How does a binder grip a surface that offers so few charged handles? The site on the ribonuclease VapC19, from the Terrabacteria group, is mostly helical and rich in alanine, leucine and isoleucine, with scattered polar groups. A partner has to cover those nonpolar side chains without burying polar atoms unpaired.

Target sequence: MKLIDTTIAVDHLRGEPAAAVLLAELINNGEEIAASELVRFELLAGVRESELAALEAFFSAVVWTLVTEDIARIGGRLARRYRSSHRGIDDVDYLIAATAIVVDADLLTTNVRHFPMFPDLQPPY

Starting minibinder, 65 residues: MARRRRRRSSSSTARRKARRYLYLLIWAAMTGNPAYEIYVEAVEDFLDEHDDEEIRRAFLAALRR

The two are predicted to dock like this:
Amino acid sequence: MKLIDTTIAVDHLRGEPAAAVLLAELINNGEEIAASELVRFELLAGVRESELAALEAFFSAVVWTLVTEDIARIGGRLARRYRSSHRGIDDVDYLIAATAIVVDADLLTTNVRHFPMFPDLQPPY
Amino acid sequence: MARRRRRRSSSSTARRKARRYLYLLIWAAMTGNPAYEIYVEAVEDFLDEHDDEEIRRAFLAALRR
């Protein structure tokens, strides 16, 4: 399972060619595209009215993961561990990291600096 | 070495995935995004691997809207 964060989703929605190649590779491998409902929240908060119908079509392509109690507990623990040594990581990033751990997914992000709990993480493009 | 000739439960899983991938094509068509060509090719390859006539027909119908 591949878990995309908001950076990958935004790149896709903007028409970034590398994001399109990435999602096409997932299709070729028969892999599902998953994301946290927190990504849905962030995209809806930033969407323009004229873009909403297209955004909803993209949402229908994604397998959405809930923010469960376990994810909240792990995310809070990650924040306590990393926020003094790694300033600038948002609460959403900790919860996305926790989601990847709980659902045993490979995280896809261009903002690897926000995920120090995954030291071998590389951007997919 | 095994081929991909598994048709039972993987076929129903493949149909669910194909329905989701269809929405990437819909998105690309709605936005006029050049990724449409890349997604069409990837989805066609996926459908060929799974030989599912119902899903193939649904994709073709959706693409003509």

All structures and outcomes here are computed, and none is measured in an experiment. Each candidate is made from the best design so far, initially the starting one, and mutations always refer to the binder.

Does Tyr23→Gly/Met30→Glu make the binder hold its target less or more avidly? Both positions lie in the first helix, where Tyr23 rests against target Ala57, Ser60 and Ala61, and Met30 against target Ala53 and Ala54.

Prediction: Far less avidly. No reliable bound arrangement emerges. A carboxylate probably suits two alanine methyl groups poorly, though this pair cannot separate the two mutations.

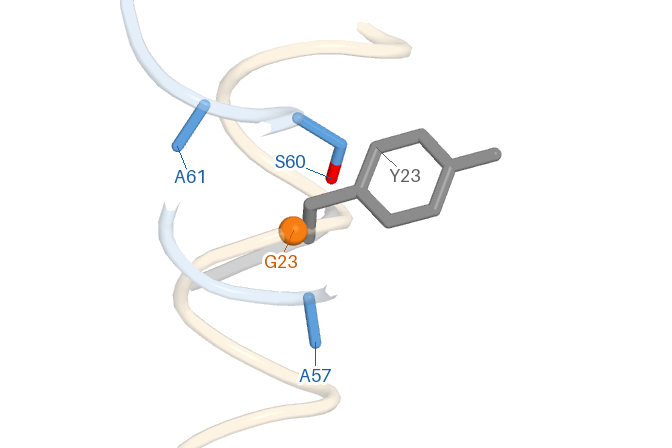
Tyr23→Gly beside target Ala57, Ser60 and Ala61, with the old side chain gray, the new residue orange and target residues blue. Only one of the repeated predictions is pictured each time, with dashes for its possible hydrogen bonds; some don't hold up in repeat predictions, and the text doesn't count them.

Does Ser9→Phe/Ala42→Gly help or hurt? Ser9, in the first helix, has no lasting target contact, while Ala42, in the second, meets target Ala24 and Ile27.

Prediction: It hurts badly. The binder cannot be placed with confidence. Glycine removes a contacting methyl group and phenylalanine adds bulk elsewhere, but which matters is unclear.

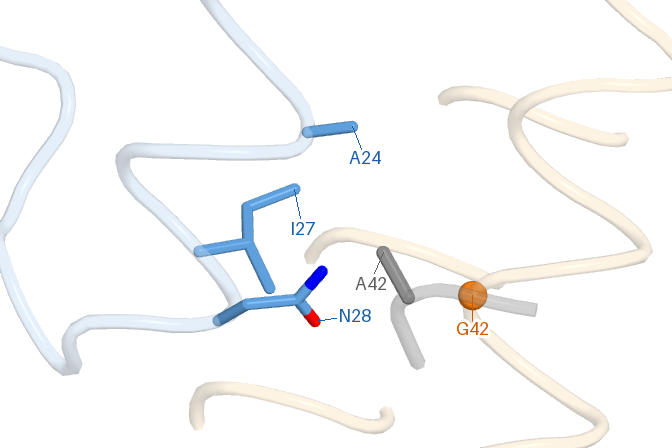
Ala42→Gly near target Ala24, Ile27 and Asn28.

What happens to affinity with Ile26→Arg/Ala42→Gly? Ile26, in the first helix, only grazes target Ala57, and Ala42 sits against target Ala24 and Ile27.

Prediction: Affinity falls sharply. Arg26 still grazes Ala57, and Gly42 has no stable contact. Binder Lys17 moves its hydrogen bond from the backbone of target Gly30 to that of Asn28 and leaves target Glu32. Binder Arg20 leaves target Val63, and both now lean on target Ile27, suggesting a shift into a poorer fit.

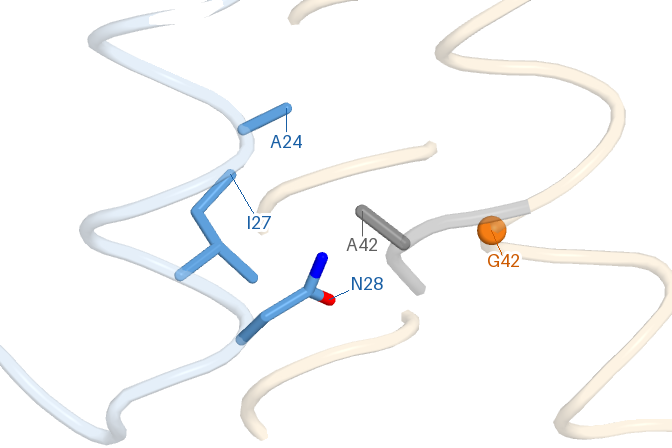
Ala42→Gly with target Ala24, Ile27 and Asn28.

If Tyr23→His/Leu24→Phe were built, would it beat the best design so far? Tyr23 covers target Ala57, Ser60 and Ala61, and its neighbour Leu24 nestles among target Ile27, Phe58 and Ala61.

Prediction: Probably not; it would fall far short. No convincing complex forms in the calculation. A rigid phenyl ring may be too large for the space that leucine fills, although histidine could also contribute.

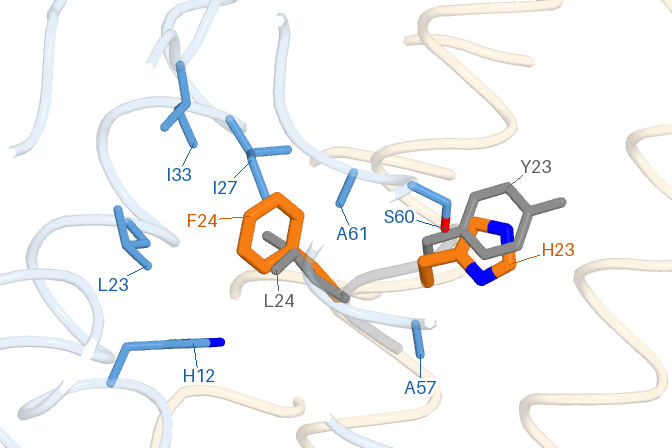
Tyr23→His/Leu24→Phe amid target Leu23, Ile27, Ala57, Ser60 and Ala61.

Gain, loss or no change from Tyr21→Phe/Met30→Glu? Tyr21, in the first helix, touches target Ile27 and hydrogen-bonds to the backbone of target Glu31. Met30 covers target Ala53 and Ala54.

Prediction: A large loss. The binding geometry is uncertain. Phenylalanine lacks the hydrogen-bonding hydroxyl, and glutamate again brings charge to a nonpolar patch, so either could be responsible.

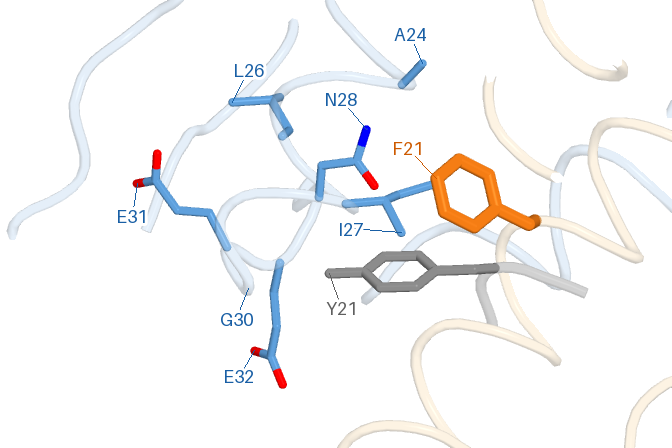
Tyr21→Phe near target Ile27, Asn28 and Glu31.

Should I worry that Tyr21→Phe/Ala42→Arg might wreck binding? Both original residues touch target Ile27, with Tyr21 also bonding to the target's Glu31 backbone and Ala42 meeting target Ala24.

Prediction: Yes, binding is expected to worsen greatly. No trustworthy placement is found. Arginine is long and charged, and may not fit where the second helix approaches the target so closely.

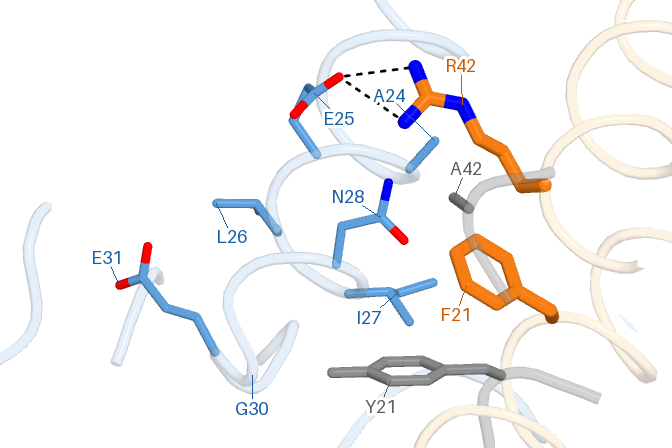
Tyr21→Phe/Ala42→Arg beside target Ala24, Ile27, Asn28 and Glu31.

Would the Trp27→Arg/Ile38→Phe candidate bind less or more avidly? Trp27, in the first helix, lies against target His12, Leu13 and Ala54. Ile38, in the second, brushes target Ala20, Val21 and Ala24.

Prediction: Much less avidly. The complex is left unresolved. Arginine is probably a poor substitute for the broad indole ring on this largely nonpolar surface, though crowding by Phe38 is also possible.

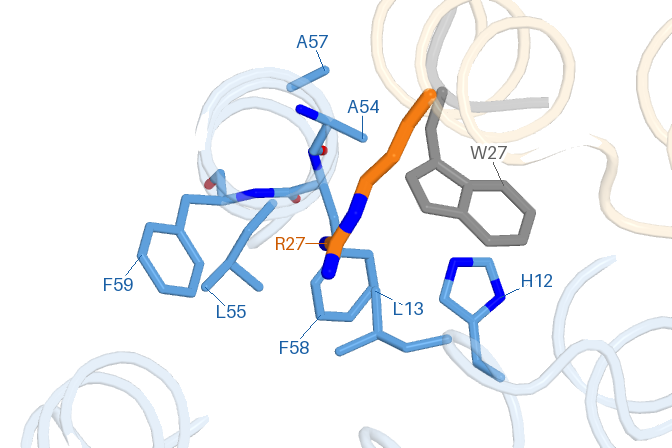
Trp27→Arg laid onto the earlier design's pose, near target His12, Leu13, Ala54 and Phe58.

Does Tyr21→Phe/Tyr23→Ala help or hurt? Tyr21 engages target Ile27 and the Glu31 backbone, while Tyr23 spans target Ala57, Ser60 and Ala61.

Prediction: It hurts a great deal. Phe21 touches target Ala24, Ile27 and Asn28 without the hydrogen bond, and Ala23 keeps only target Ser60 and Ala61. Binder Lys17 and Arg20 move onto target Ile27, Lys17 switches its hydrogen bond to the target's Asn28 backbone, and Arg20 loses its salt bridge to target Glu32. The lost polar pairings may explain the drop.

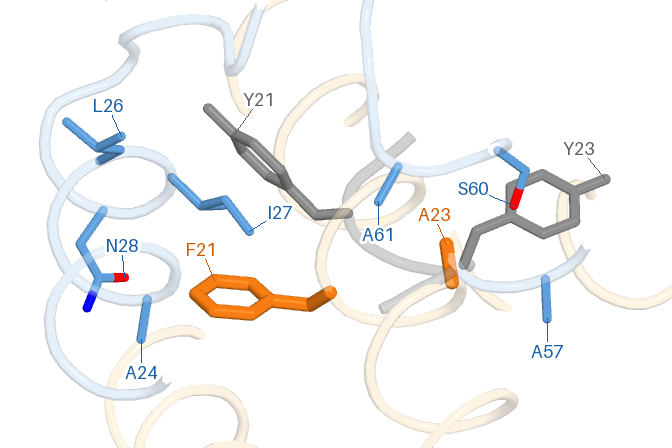
Tyr21→Phe/Tyr23→Ala with target Ala24, Ile27, Asn28, Ser60 and Ala61.

What becomes of affinity when Leu24→Tyr/Met30→Phe is introduced? Leu24 sits among target Ile27, Phe58 and Ala61, and Met30 over target Ala53 and Ala54.

Prediction: Affinity drops steeply. There is no dependable structure to inspect. Two aromatic rings replace more adaptable aliphatic chains and may hold the surfaces apart.

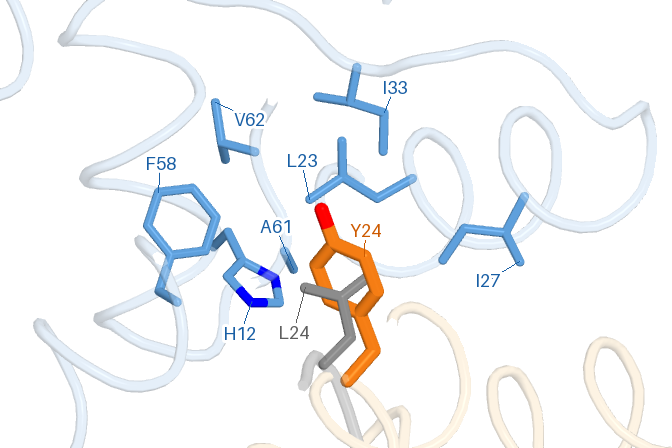
Leu24→Tyr among target Leu23, Ile27, Phe58 and Ala61.

Would Tyr23→Arg/Phe46→Val, once built, outdo the best design so far? Tyr23 contacts target Ala57, Ser60 and Ala61, and Phe46, in the second helix, lies on Gly30 in a target loop.

Prediction: Probably not; it would trail by a wide margin. The binder finds no clear seat. Valine may be too short to reach the loop, while arginine brings charge to an uncharged patch.

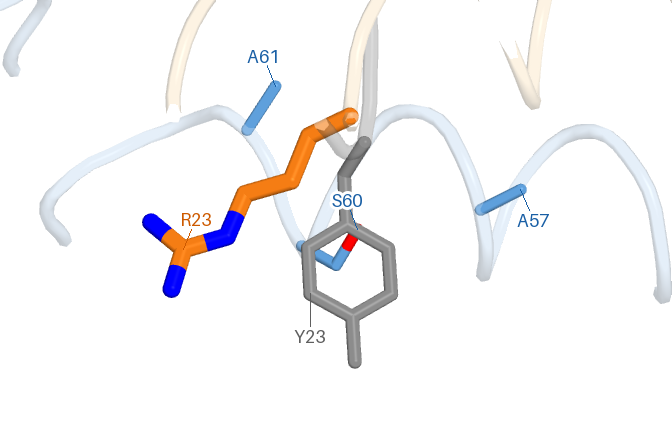
Tyr23→Arg facing target Ala57, Ser60 and Ala61.

Gain, loss or no change from Tyr23→Gly/Glu53→Asp? Tyr23 rests on target Ala57, Ser60 and Ala61, whereas Glu53, in the third helix, has no persistent contact.

Prediction: Gain, and this becomes the best design so far. Gly23 skims target Ala57, Phe58, Ser60 and Ala61, and Asp53 remains off the interface. Binder Leu24 now reaches target Leu23, and binder Ile26 settles on target Ala57. Removing the ring plausibly lets the helix sit closer, though Asp53 may contribute. In hindsight, Met30→Glu looks like the first candidate's liability.

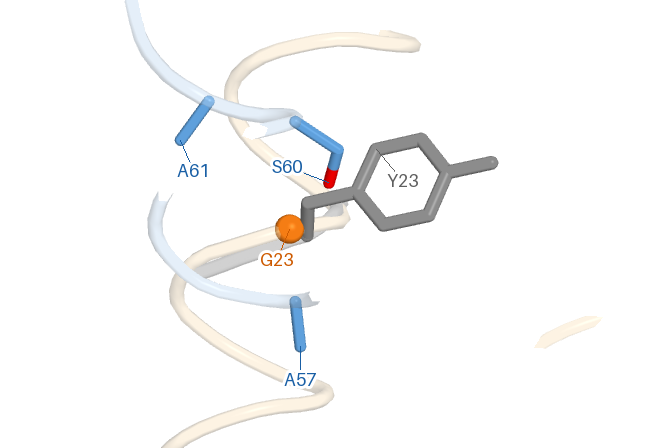
Tyr23→Gly opposite target Ala57, Ser60 and Ala61.

With Gly23 and Asp53 carried forward, is there reason to fear Leu24→Gly/Glu49→Pro? Leu24 touches target Leu23, Ile27, Phe58 and Ala61, and Glu49, in the second helix, just reaches target Asn28.

Prediction: Yes, binding should be much weaker. No credible complex appears. Glycine would empty a hydrophobic hollow, and proline may distort the helix.

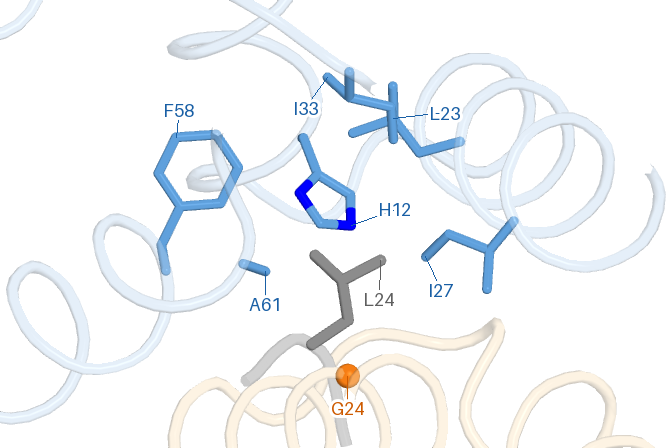
Leu24→Gly with target Leu23, Ile27, Phe58 and Ala61.

Does Leu24→Arg/Ala42→Gln bind less or more avidly than the best design so far? Leu24 fills the hollow by target Leu23 and Phe58, and Ala42 abuts target Ala24 and Ile27.

Prediction: Far less avidly. The binder's position is undetermined. Both replacements are larger and more polar, and burying arginine among hydrocarbons is likely to be especially costly.

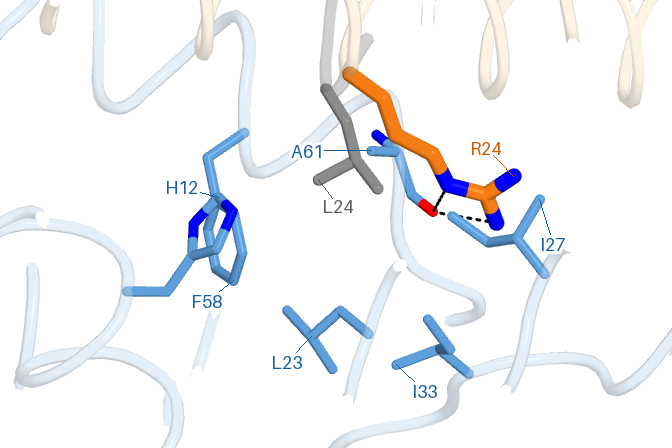
Leu24→Arg amid target Leu23, Ile27, Phe58 and Ala61.

Is Met30→Ala/Phe46→Val a help or a hindrance? Met30 covers target Ala53 and Ala54, and Phe46 covers target Gly30.

Prediction: A major hindrance. No bound arrangement stands out. Both positions stay nonpolar but shrink, which suggests that reach matters at one or both.

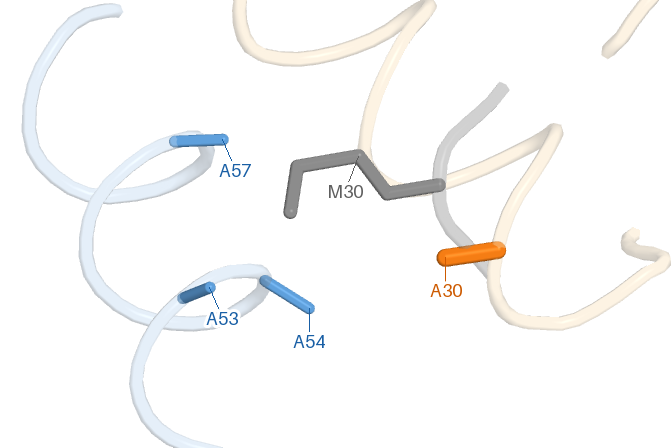
Met30→Ala near target Ala53, Ala54 and Ala57.

How does affinity respond to Met30→Glu/Ala42→Gly? Met30 meets target Ala53 and Ala54, while Ala42 meets target Ala24 and Ile27.

Prediction: Affinity falls a long way. The modelled complex is unreliable. Glu30 has now fared badly alongside three different mutations, which points to misplaced charge without isolating it.

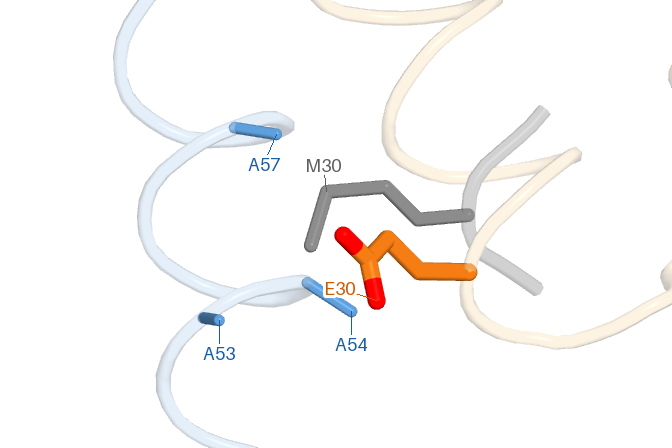
Met30→Glu beside target Ala53, Ala54 and Ala57.

Assuming Gly23→Ala/Ala42→Gly were made, would it beat the best design so far? Gly23 lightly touches target Ala57, Phe58, Ser60 and Ala61, and Ala42 lies on target Ala24 and Ile27.

Prediction: Probably not; it would fall well short. No firm placement results. Even a methyl group at position 23 might obstruct close approach, but the methyl lost at 42 clouds that reading.

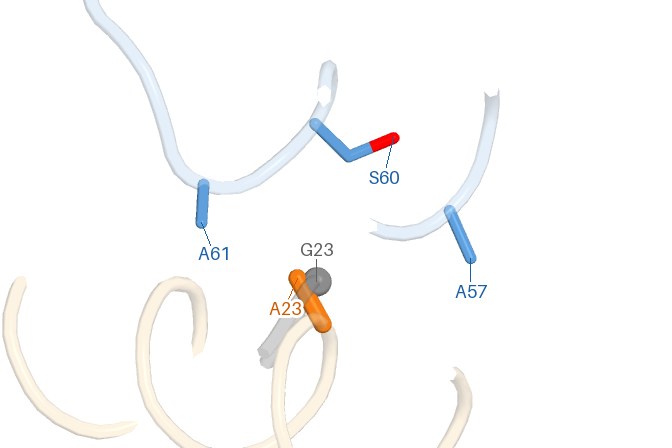
Gly23→Ala facing target Ala57, Ser60 and Ala61.

Gain, loss or no change from Leu24→Val/Ile38→Val? Leu24 contacts target Leu23, Ile27, Phe58 and Ala61, and Ile38 skims target Ala20, Val21 and Ala24.

Prediction: A heavy loss. The binding mode is unclear. Valine is shorter and less favorable in helices than leucine, so hydrophobicity alone may not suffice at position 24. Trimming Ile38 could add to the cost.

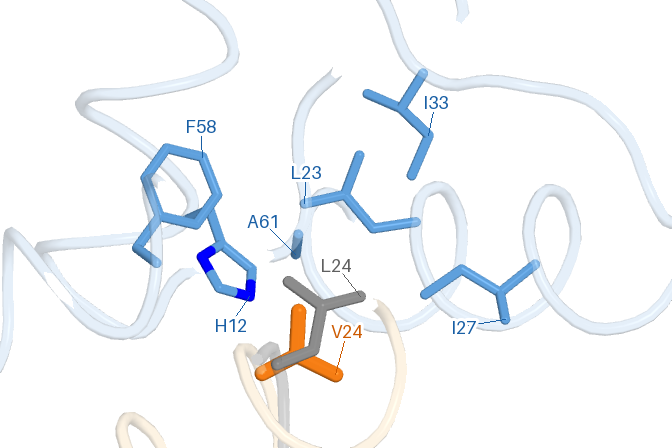
Leu24→Val among target Leu23, Ile27, Phe58 and Ala61.

Should I worry that Lys17→Ala/Ala42→Gly might spoil binding? Lys17, in the first helix, touches target Gly30 and Glu32 and hydrogen-bonds to the Gly30 backbone. Ala42 rests on target Ala24 and Ile27.

Prediction: No, it should enhance binding, and both mutations are kept. Ala17 grazes target Ile27, and the Gly42 backbone hydrogen-bonds to target Asn28. Binder Tyr21 moves its hydrogen bond from the target's Glu31 backbone to that of Ala24, which it also leans on. Target Ile27 gains binder Arg20 as a neighbour and loses binder Leu24. Since Gly42 fared badly in every candidate retaining Lys17, shortening the lysine may permit a seating that suits glycine, though neither mutation is tested alone.

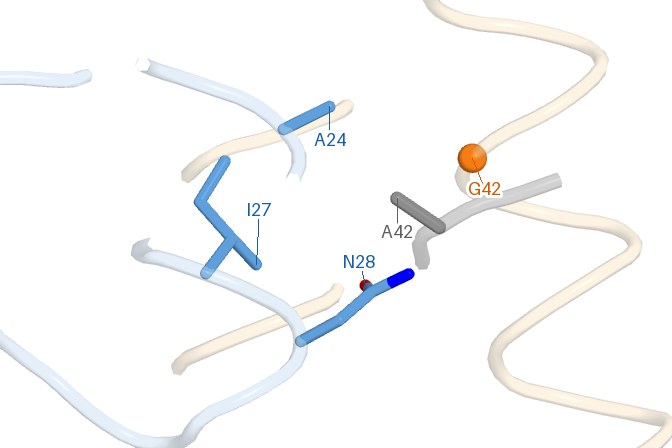
Ala42→Gly alongside target Ala24, Ile27 and Asn28.

The best design overall carries Lys17→Ala/Tyr23→Gly/Ala42→Gly/Glu53→Asp. It is predicted to bind far better than the start, with a confidently modelled interface.

Final sequence: MARRRRRRSSSSTARRAARRYLGLLIWAAMTGNPAYEIYVEGVEDFLDEHDDDEIRRAFLAALRR

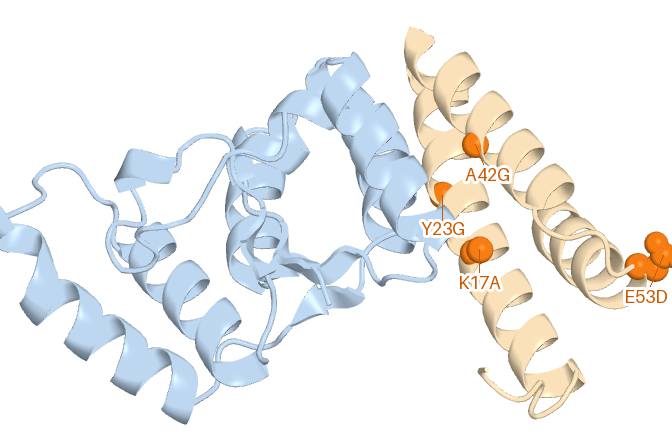
The final complex, with the target pale blue, the binder pale orange and side chains that differ from the start as orange spheres.

What, then, does this target want from a binder? The predictions favor a fitted hydrophobic face on the first helix: Leu24 against target Leu23, Phe58 and Ala61; Trp27 against target His12, Leu13, Ala54 and Phe58; Ile26 on target Ala57; and Met30 over target Ala53 and Ala54. From the second helix, Ile38 covers target Pro17, Ala20 and Val21, and Phe46 meets target Asn28.

Polar links complete the modelled interface. Binder Arg20 forms a salt bridge with target Glu32, binder Tyr21 hydrogen-bonds to target Asn28 and the Ala24 backbone, and binder Tyr39 to target His12, although no candidate tests Arg20 or Tyr39. Small residues are favored in particular combinations: glycine at binder position 23 with Met30 intact, and glycine at 42 with alanine at 17.

Because all mutations come in pairs, the cautions are inferences. The predictions argue against resizing the binder's Leu24, placing charge at 24, 27 or 30, putting long polar side chains at 42, shortening Phe46, and removing the hydroxyl of Tyr21.